Target, an Enterobacterales sigma factor-like helix-turn-helix DNA-binding protein: MFDPSITERLEGAFPELSKKQLEVSTLYALGASYDVIAESCHLSPSTVKTYLKRSTKSLNLESNDALRTAILLRSFLLVINK

Starting antibody Fv: VH: QVQLQESGPGLVKPSETLSLTCTVSGFDITIYQLHWVRQAPGKGLEWLGVIAFEGTTFYNTPFTSRLTISVDTSKNQFSLKLSSVTAADTAVYYCARVSDHALEHWGQGTLVTVSS VL: EIVLTQSPDFQSVTPKEKVTITCRASQSIDEDLHWYQQKPDQSPKLLIKHASTLVSGIPSRFSGSGSGTDFTLTINSLEAEDAATYYCQQSDQLPYTFGQGTKLEIK

The two are predicted to dock like this:
């Protein structure tokens, strides 16, 4: 999926998120639907919503749009600062 | 090979600032998060805080007013400063790196004693 | 904050016996629970990550299980070198927290 180097950098950029929260939030930020995330992560769609809510709270954010933006922005900055 | 090494003064007077460095090698300091953990003599492990990408920090609640964690990428060093120390801050201090969301790499630890 | 409570605090055991250490979380942490071994004057050493994943290089006599709030570290045939203090730690949310530790001694 991701190059191991990219995975380590992504993990490093989000200390606030657990492993599963990061996996779910990353797919969400890339545009995956709840059903696609659920299938990919072996979760129910309701559990996906729970992880997104917890991720948003862990990052001290107020919405899924803000979560997507935070994930994309930090991920982009990792690439630039490489 | 990933390596972490703590260093600091060993002895600090009460009310002063404890200042430690963690010198790292074998990984890119700018893209990895670094955690600090301490252990008072005969006691358990206590998580202090983390610094991550872009200098983002999170400190454990009891330390939010006294703890500063920073990074100097030009020196491959992370730093910890703990102000207004008391005897309760006497501990072995560790820096540690997360791998796969677990604290896989630890430094050897450095004992800091707070005494008059 | 998530409190982790280990049991027992201390255990004296005979070599070759099976040892079980438990860790209970104050709220669900899914599988975000890790186990460390610490010998005197040494840094903690990661044994098990994510409740049940054995870290490369760790002897297969160590195993972990559990999810949610109840977790177990098992040593299936204790060896003398396993005398140490064992800690659980959660990474479900910041701040990270550790259990109080379980000290194992050899009889």
């Amino acid at each position: 999926m991701f190059d191991p180097s990219i995975t380590e950098r992504l993990e490093g950029a989000f200390p606030e998120l657990s492993k599963k929260q990061l996996e779910v939030s990353t797919l969400y930020a890339l545009g995956a639907s709840y059903d696609v995330i659920a299938e990919s992560c072996h979760l129910s769609p309701s559990t996906v919503k729970t992880y997104l809510k917890r991720s948003t709270k862990s990052l001290n954010l107020e919405s899924n749009d803000a979560l997507r933006t935070a994930i994309l922005l930090r991920s982009f900055l990792l690439v630039i600062n490489k | 090979q990933v390596q972490l090494q703590e260093s600091g003064p060993g002895l600090v007077k009460p009310s002063e600032t404890l200042s430690l460095t963690c010198t790292v090698s074998g990984f890119d300091i700018t893209i990895y998060q670094l955690h600090w953990v301490r252990q008072a003599p005969g006691k358990g492990l206590e998580w202090l805080g983390v610094i991550a990408f872009e200098g983002t920090t999170f400190y454990n609640t009891p330390f939010t007013s006294r703890l500063t964690i920073s990074v100097d990428t030009s020196k491959n060093q992370f730093s910890l400063k703990l102000s207004s120390v008391t005897a309760a801050d006497t501990a072995v201090y560790y820096c540690a790196r997360v791998s796969d969301h677990a604290l896989e790499h630890w430094g050897q630890g450095t004992l800091v004693t707070v005494s008059s | 904050e998530i409190v982790l409570t280990q049991s027992p605090d201390f255990q004296s055991v005979t070599p070759k016996e099976k040892v079980t250490i438990t860790c209970r979380a104050s709220q669900s942490i899914d599988e975000d629970l890790h186990w460390y071994q610490q010998k005197p004057d040494q840094s903690p050493k990661l044994l098990i990550k994510h409740a049940s994943t054995l870290v490369s290089g760790i002897p297969s006599r160590f195993s972990g299980s559990g999810s949610g709030t109840d977790f177990t570290l098992t040593i299936n045939s204790l060896e003398a070198e396993d005398a140490a203090t064992y800690y659980c730690q959660q990474s479900d949310q910041l701040p990270y927290t550790f259990g109080q530790g379980t000290k194992l001694e050899i009889k």

The site centers on the target's loop from Phe14 to Ser18, flanked by helical Glu11, Gly12 and Lys19. The heavy chain (HC) covers this stretch and reaches Leu77, Leu78 and Asn81. The light chain (LC) meets Pro15, Glu16, Lys19, Tyr51 and Arg54.

Binder residues are marked HC or LC and numbered sequentially along each chain; unmarked residues are the target's. All structures and binding outcomes here are computed, not measured.

## HC position 56

HC threonine 56, which has no steady target contact, changes to methionine. The variant comes out ahead in the prediction and becomes the incumbent. HC Met56 lies against Pro15 and Arg74, suggesting that its longer, flexible side chain reaches surface that threonine cannot.

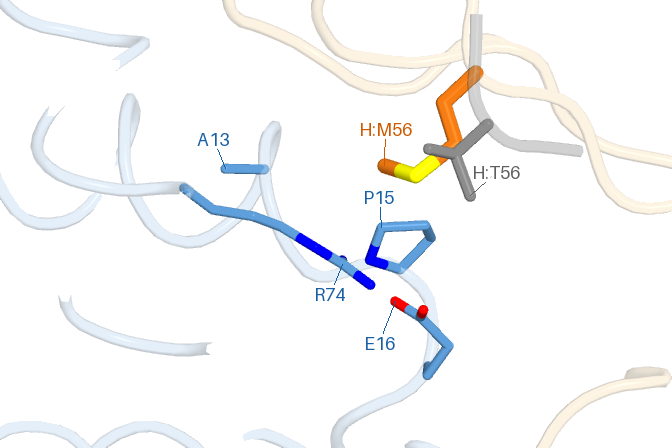
HC threonine 56 (gray) to methionine (orange), with target Pro15 and Arg74 in blue. Only one of the repeated predictions is pictured each time, with dashes for its possible hydrogen bonds; the text follows the consensus of the predictions, so the two can differ.

## LC position 94

LC leucine 94, resting against Pro15 and Glu16, changes to proline. The modelled interface deteriorates, so leucine stays. Proline only grazes Glu16, and a new hydrogen bond from LC Tyr96 to the Pro15 backbone apparently fails to repay the lost packing.

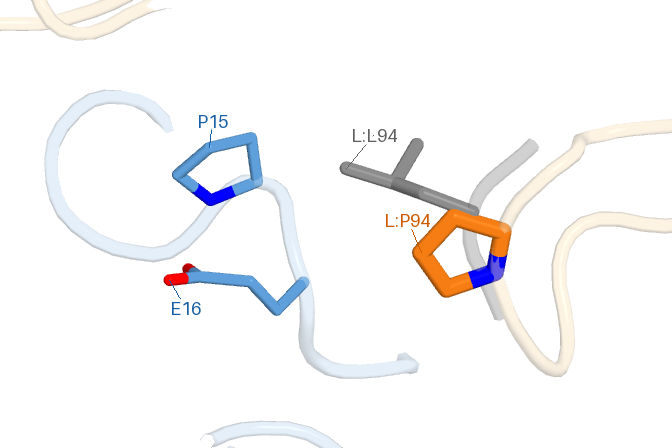
LC leucine 94 to proline, beside Pro15 and Glu16.

## HC position 101

HC histidine 101 changes to tyrosine. The histidine hydrogen-bonds to Glu11 through both backbone and side chain, and touches Ser18 and Lys19. Predicted binding is about level, and the incumbent stands. Tyrosine loses the side-chain bond but keeps the backbone bond and packing, which may matter more.

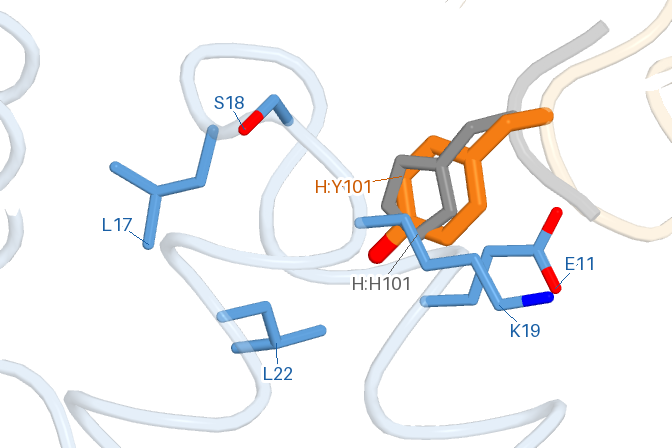
HC histidine 101 to tyrosine, near Glu11, Ser18 and Lys19.

## HC 99 with LC 94

HC serine 99, which grazes Glu11, changes to threonine, and LC leucine 94, against Pro15 and Glu16, to valine. This is a poorer predicted binder, and neither change is kept. Threonine remains marginal, while valine only brushes the loop. The shorter valine is the likelier cause, though neither change is tested alone.

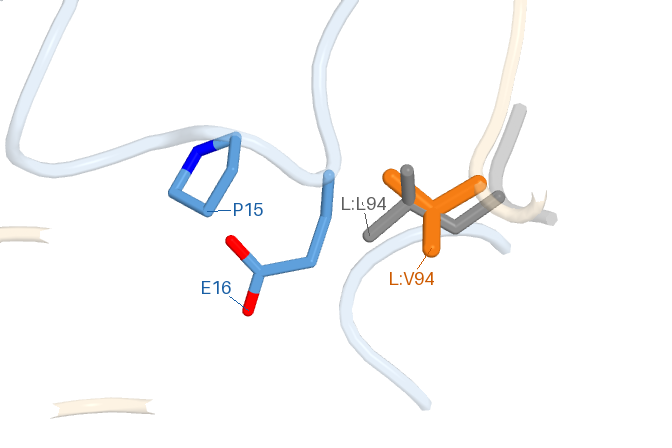
LC leucine 94 to valine, beside Pro15 and Glu16.

## HC position 53

HC phenylalanine 53 changes to tryptophan. The original ring contacts Ala13, Leu77 and Leu78, while its backbone hydrogen-bonds to that of Gly12. The prediction hardly moves, and phenylalanine stays. Tryptophan adds contact with Arg74, but HC Glu54 loses its hydrogen bond to Asn81, so the effects may cancel.

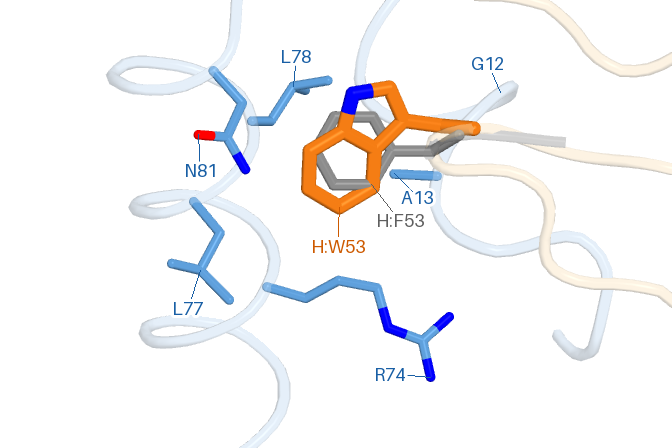
HC phenylalanine 53 to tryptophan, near Ala13, Arg74, Leu78 and Asn81.

## HC 101 again

HC histidine 101, bonded to Glu11 and lying against Ser18 and Lys19, changes to lysine. The variant falls far behind in the prediction and is dropped. It cannot be placed reliably on the target. Since tyrosine is tolerated, the position may need a ring, or may disfavor positive charge beside Lys19.

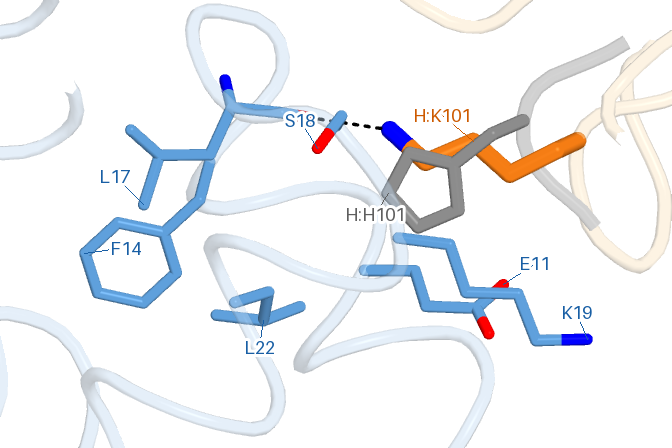
HC histidine 101 to lysine, near Glu11, Ser18 and Lys19.

## HC 53 again

HC phenylalanine 53, against Ala13, Leu77 and Leu78, changes to leucine. The modelled interface holds steady, and the incumbent remains. Leucine keeps the Gly12 backbone bond and trades Leu77 for Arg74, so an aromatic ring appears dispensable.

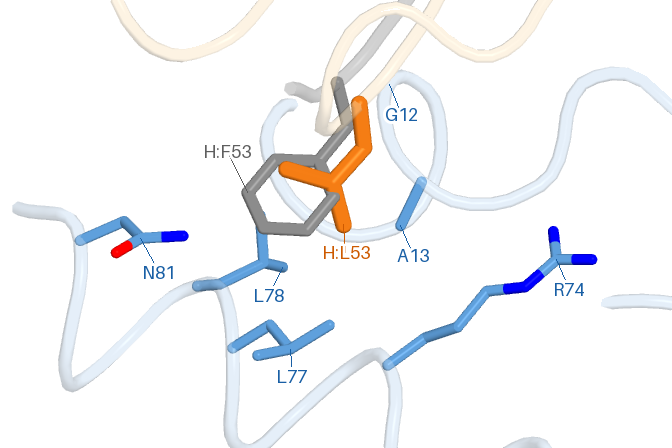
HC phenylalanine 53 to leucine, near Gly12, Arg74, Leu77 and Leu78.

## HC position 31

HC isoleucine 31, which leans on Arg9, changes to leucine. The result is a comparable predicted binder, and isoleucine stays. Leucine only skims Arg9 and Gly12, suggesting that close packing here contributes little.

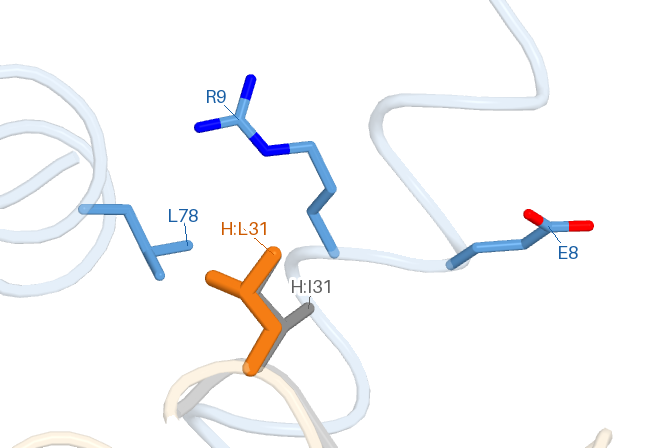
HC isoleucine 31 to leucine, near Glu8, Arg9 and Leu78.

## HC position 33

HC glutamine 33 changes to methionine. The glutamine hydrogen-bonds to the Glu11 backbone and touches Gly12 and Pro15. The variant draws level in the prediction and is not adopted. Methionine sits against Glu11 and Gly12, where nonpolar contact may offset the missing bond.

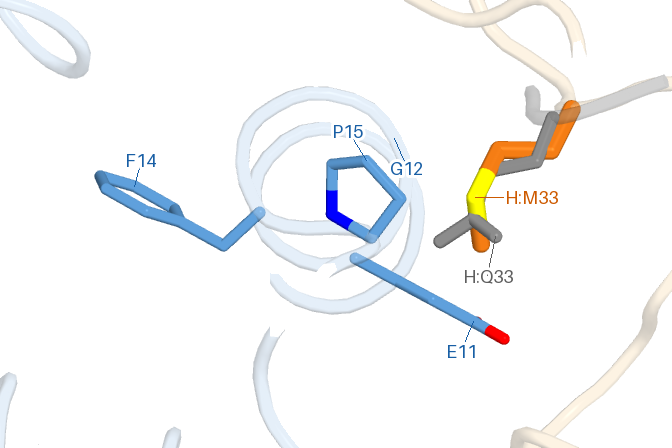
HC glutamine 33 to methionine, near Glu11, Gly12 and Pro15.

## HC 99 and LC 94 again

HC serine 99, just touching Glu11, changes to arginine, and LC leucine 94, on Pro15 and Glu16, to tyrosine. The pair makes a far poorer predicted binder and is discarded. No dependable pose emerges. Either larger side chain could crowd the interface, and their effects cannot be separated.

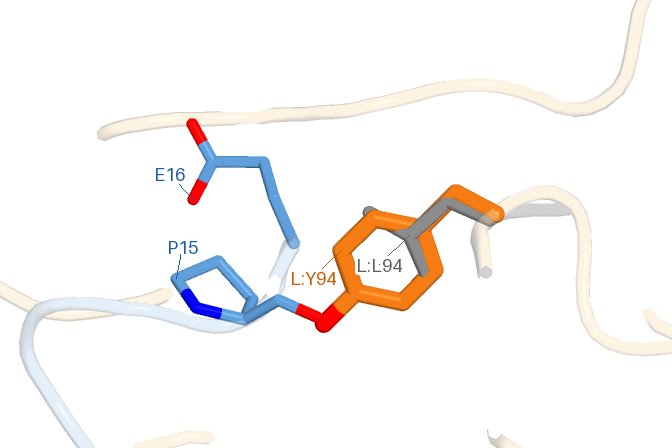
LC leucine 94 to tyrosine, overlaid on the earlier design's pose beside Pro15 and Glu16.

## HC position 58

HC phenylalanine 58, which lies against Pro15 and Glu16 in the incumbent, changes to histidine. The modelled interface improves, and the change is carried forward with HC Met56. Histidine still contacts Glu16 and now hydrogen-bonds to it. A ring that can donate a hydrogen bond probably suits this carboxylate better than a nonpolar one.

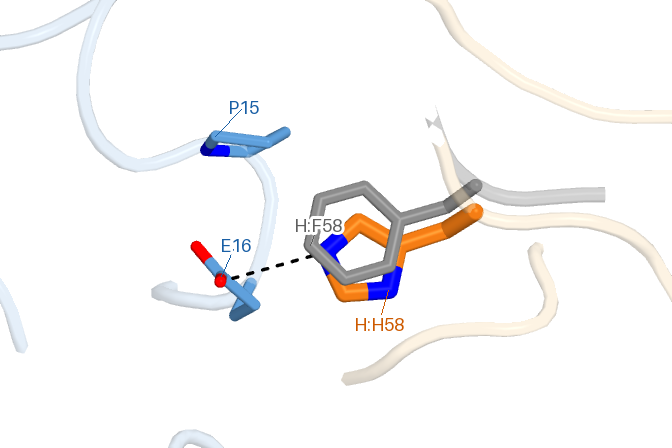
HC phenylalanine 58 to histidine, beside Pro15 and Glu16.

## HC position 52

HC alanine 52, tucked against Pro15, changes to tryptophan. The variant comes out far behind in the prediction, so alanine stays. Tryptophan touches Ala13, Pro15 and Glu16 and hydrogen-bonds to the Ala13 backbone. However, HC Phe53 loses its Gly12 bond and Asn81 contact, and HC Met56 leaves Pro15. The bulky ring seems to gain its contacts by displacing its neighbors.

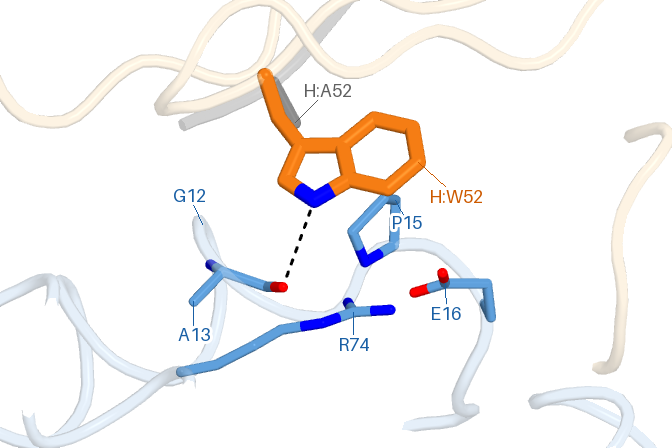
HC alanine 52 to tryptophan, near Gly12, Ala13, Pro15 and Glu16.

## HC 58 again

HC histidine 58, bonded to and packed against Glu16, changes to asparagine. This poorer predicted binder is set aside. Asparagine makes no lasting contact, HC Phe53 leaves Asn81, and LC Asp32 loses a hydrogen bond to Ser18. Polarity alone seems insufficient without the ring's reach.

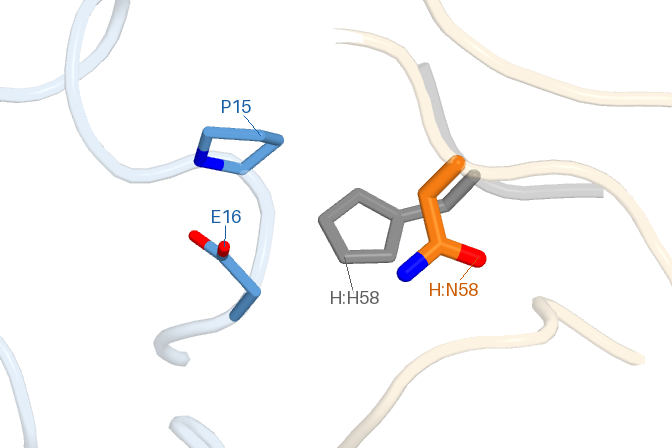
HC histidine 58 to asparagine, beside Pro15 and Glu16.

## LC 94 again

LC leucine 94, covering Pro15 and Glu16, changes to arginine. The modelled interface deteriorates sharply, and leucine is retained. The pose is too uncertain to interpret. Although arginine could in principle pair with Glu16, compact nonpolar packing probably matters more here.

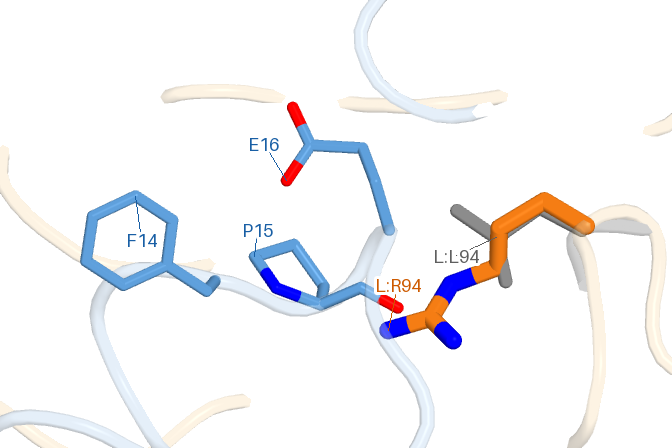
LC leucine 94 to arginine, overlaid on the earlier design's pose near Phe14, Pro15 and Glu16.

## HC 52 with LC 94

HC alanine 52 changes to histidine and LC leucine 94 to tyrosine. Both original residues touch Pro15, and the leucine also meets Glu16. The variant lands far behind in the prediction and is dropped. It has no reliable placement. Crowding around Pro15 is plausible, but neither change can be singled out.

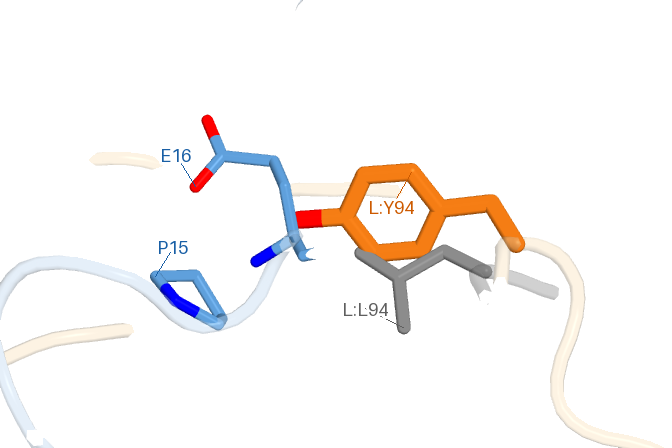
LC leucine 94 to tyrosine, superposed on the earlier design's pose with Pro15 and Glu16.

## HC 53 with HC 54

HC phenylalanine 53 changes to leucine and HC glutamate 54 to alanine. The phenylalanine bonds through its backbone to Gly12 and contacts Ala13, Leu77, Leu78 and Asn81; the glutamate hydrogen-bonds to Asn81. The modelled interface deteriorates, and the incumbent stands.

Leucine touches Ala13, Arg74 and Leu78 but lacks the Gly12 bond, and alanine has no steady partner. Contacts also lapse between HC Met56 and Pro15, LC Asp30 and Tyr51 (packing), and LC Asp32 and Ser18. Leucine alone is neutral in an earlier background, which points to the loss of glutamate or to the combination.

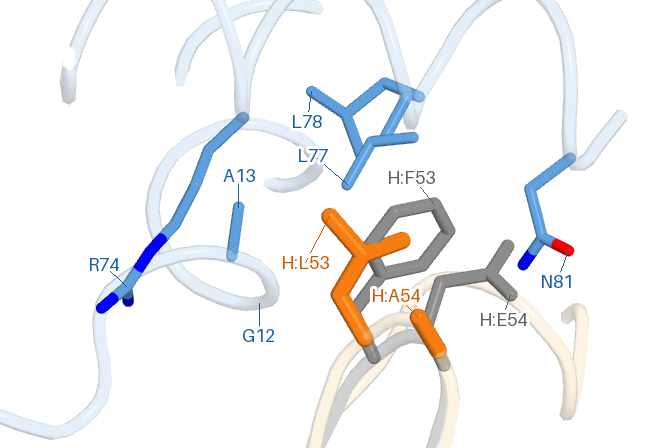
HC phenylalanine 53 to leucine and HC glutamate 54 to alanine, near Gly12, Leu78 and Asn81.

## HC 53 with HC 98

HC phenylalanine 53, against Ala13, Leu77, Leu78 and Asn81, changes to threonine, and HC valine 98, against Glu11, to leucine. The variant is a better predicted binder and becomes the incumbent.

Threonine gives up the ring's contacts but keeps the backbone bond and settles against Gly12, while leucine stays on Glu11. HC Gln33 gains contact with Gly12 and HC His58 with Pro15, although LC Asp32 loses its Ser18 bond. The pair may seat the heavy chain more closely on the loop, but neither change can be credited alone.

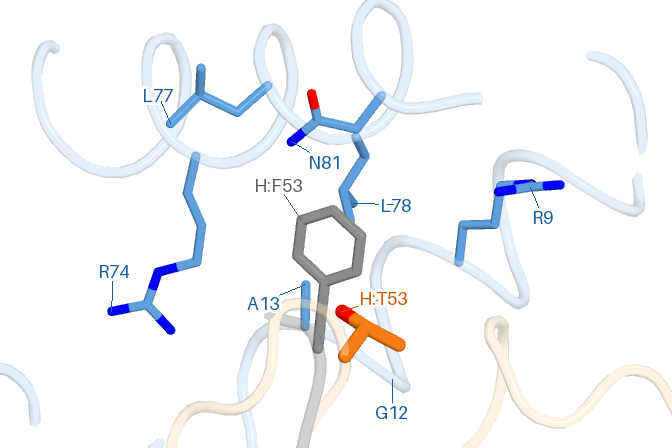
HC phenylalanine 53 to threonine, near Gly12, Ala13, Leu77 and Leu78.

## What the predictions favor

The best design overall: VH: QVQLQESGPGLVKPSETLSLTCTVSGFDITIYQLHWVRQAPGKGLEWLGVIATEGMTHYNTPFTSRLTISVDTSKNQFSLKLSSVTAADTAVYYCARLSDHALEHWGQGTLVTVSS VL: EIVLTQSPDFQSVTPKEKVTITCRASQSIDEDLHWYQQKPDQSPKLLIKHASTLVSGIPSRFSGSGSGTDFTLTINSLEAEDAATYYCQQSDQLPYTFGQGTKLEIK

It carries HC Thr53, HC Met56, HC His58 and HC Leu98. Its interface is confidently modelled, and it is a far better predicted binder than the start.

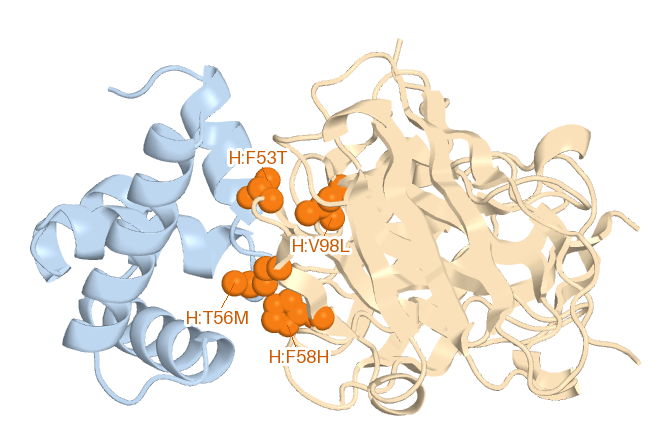
The final complex, with the target pale blue, the binder pale orange and changed side chains as orange spheres.

Around Pro15 and Glu16, the predictions favor closely matched shapes: small alanine at HC 52, leucine at LC 94 and a hydrogen-bonding ring at HC 58. Nearby, a long nonpolar side chain at HC 56 reaches Arg74. At Glu11, Ser18 and Lys19, they favor histidine or tyrosine at HC 101.

HC 53 accepts varied side chains, and its backbone bond to Gly12 persists in every level or improved variant there. Threonine is favored together with HC Leu98, and HC Glu54 appears worth keeping for Asn81. HC 31 tolerates leucine and HC 33 methionine. Salt bridges from HC Asp100 to Lys19 and LC Asp30 to Arg54 remain, though their importance is untested.

The predictions disfavor bulk at HC 52, lysine at HC 101, asparagine at HC 58 and every tested variant that replaces LC Leu94.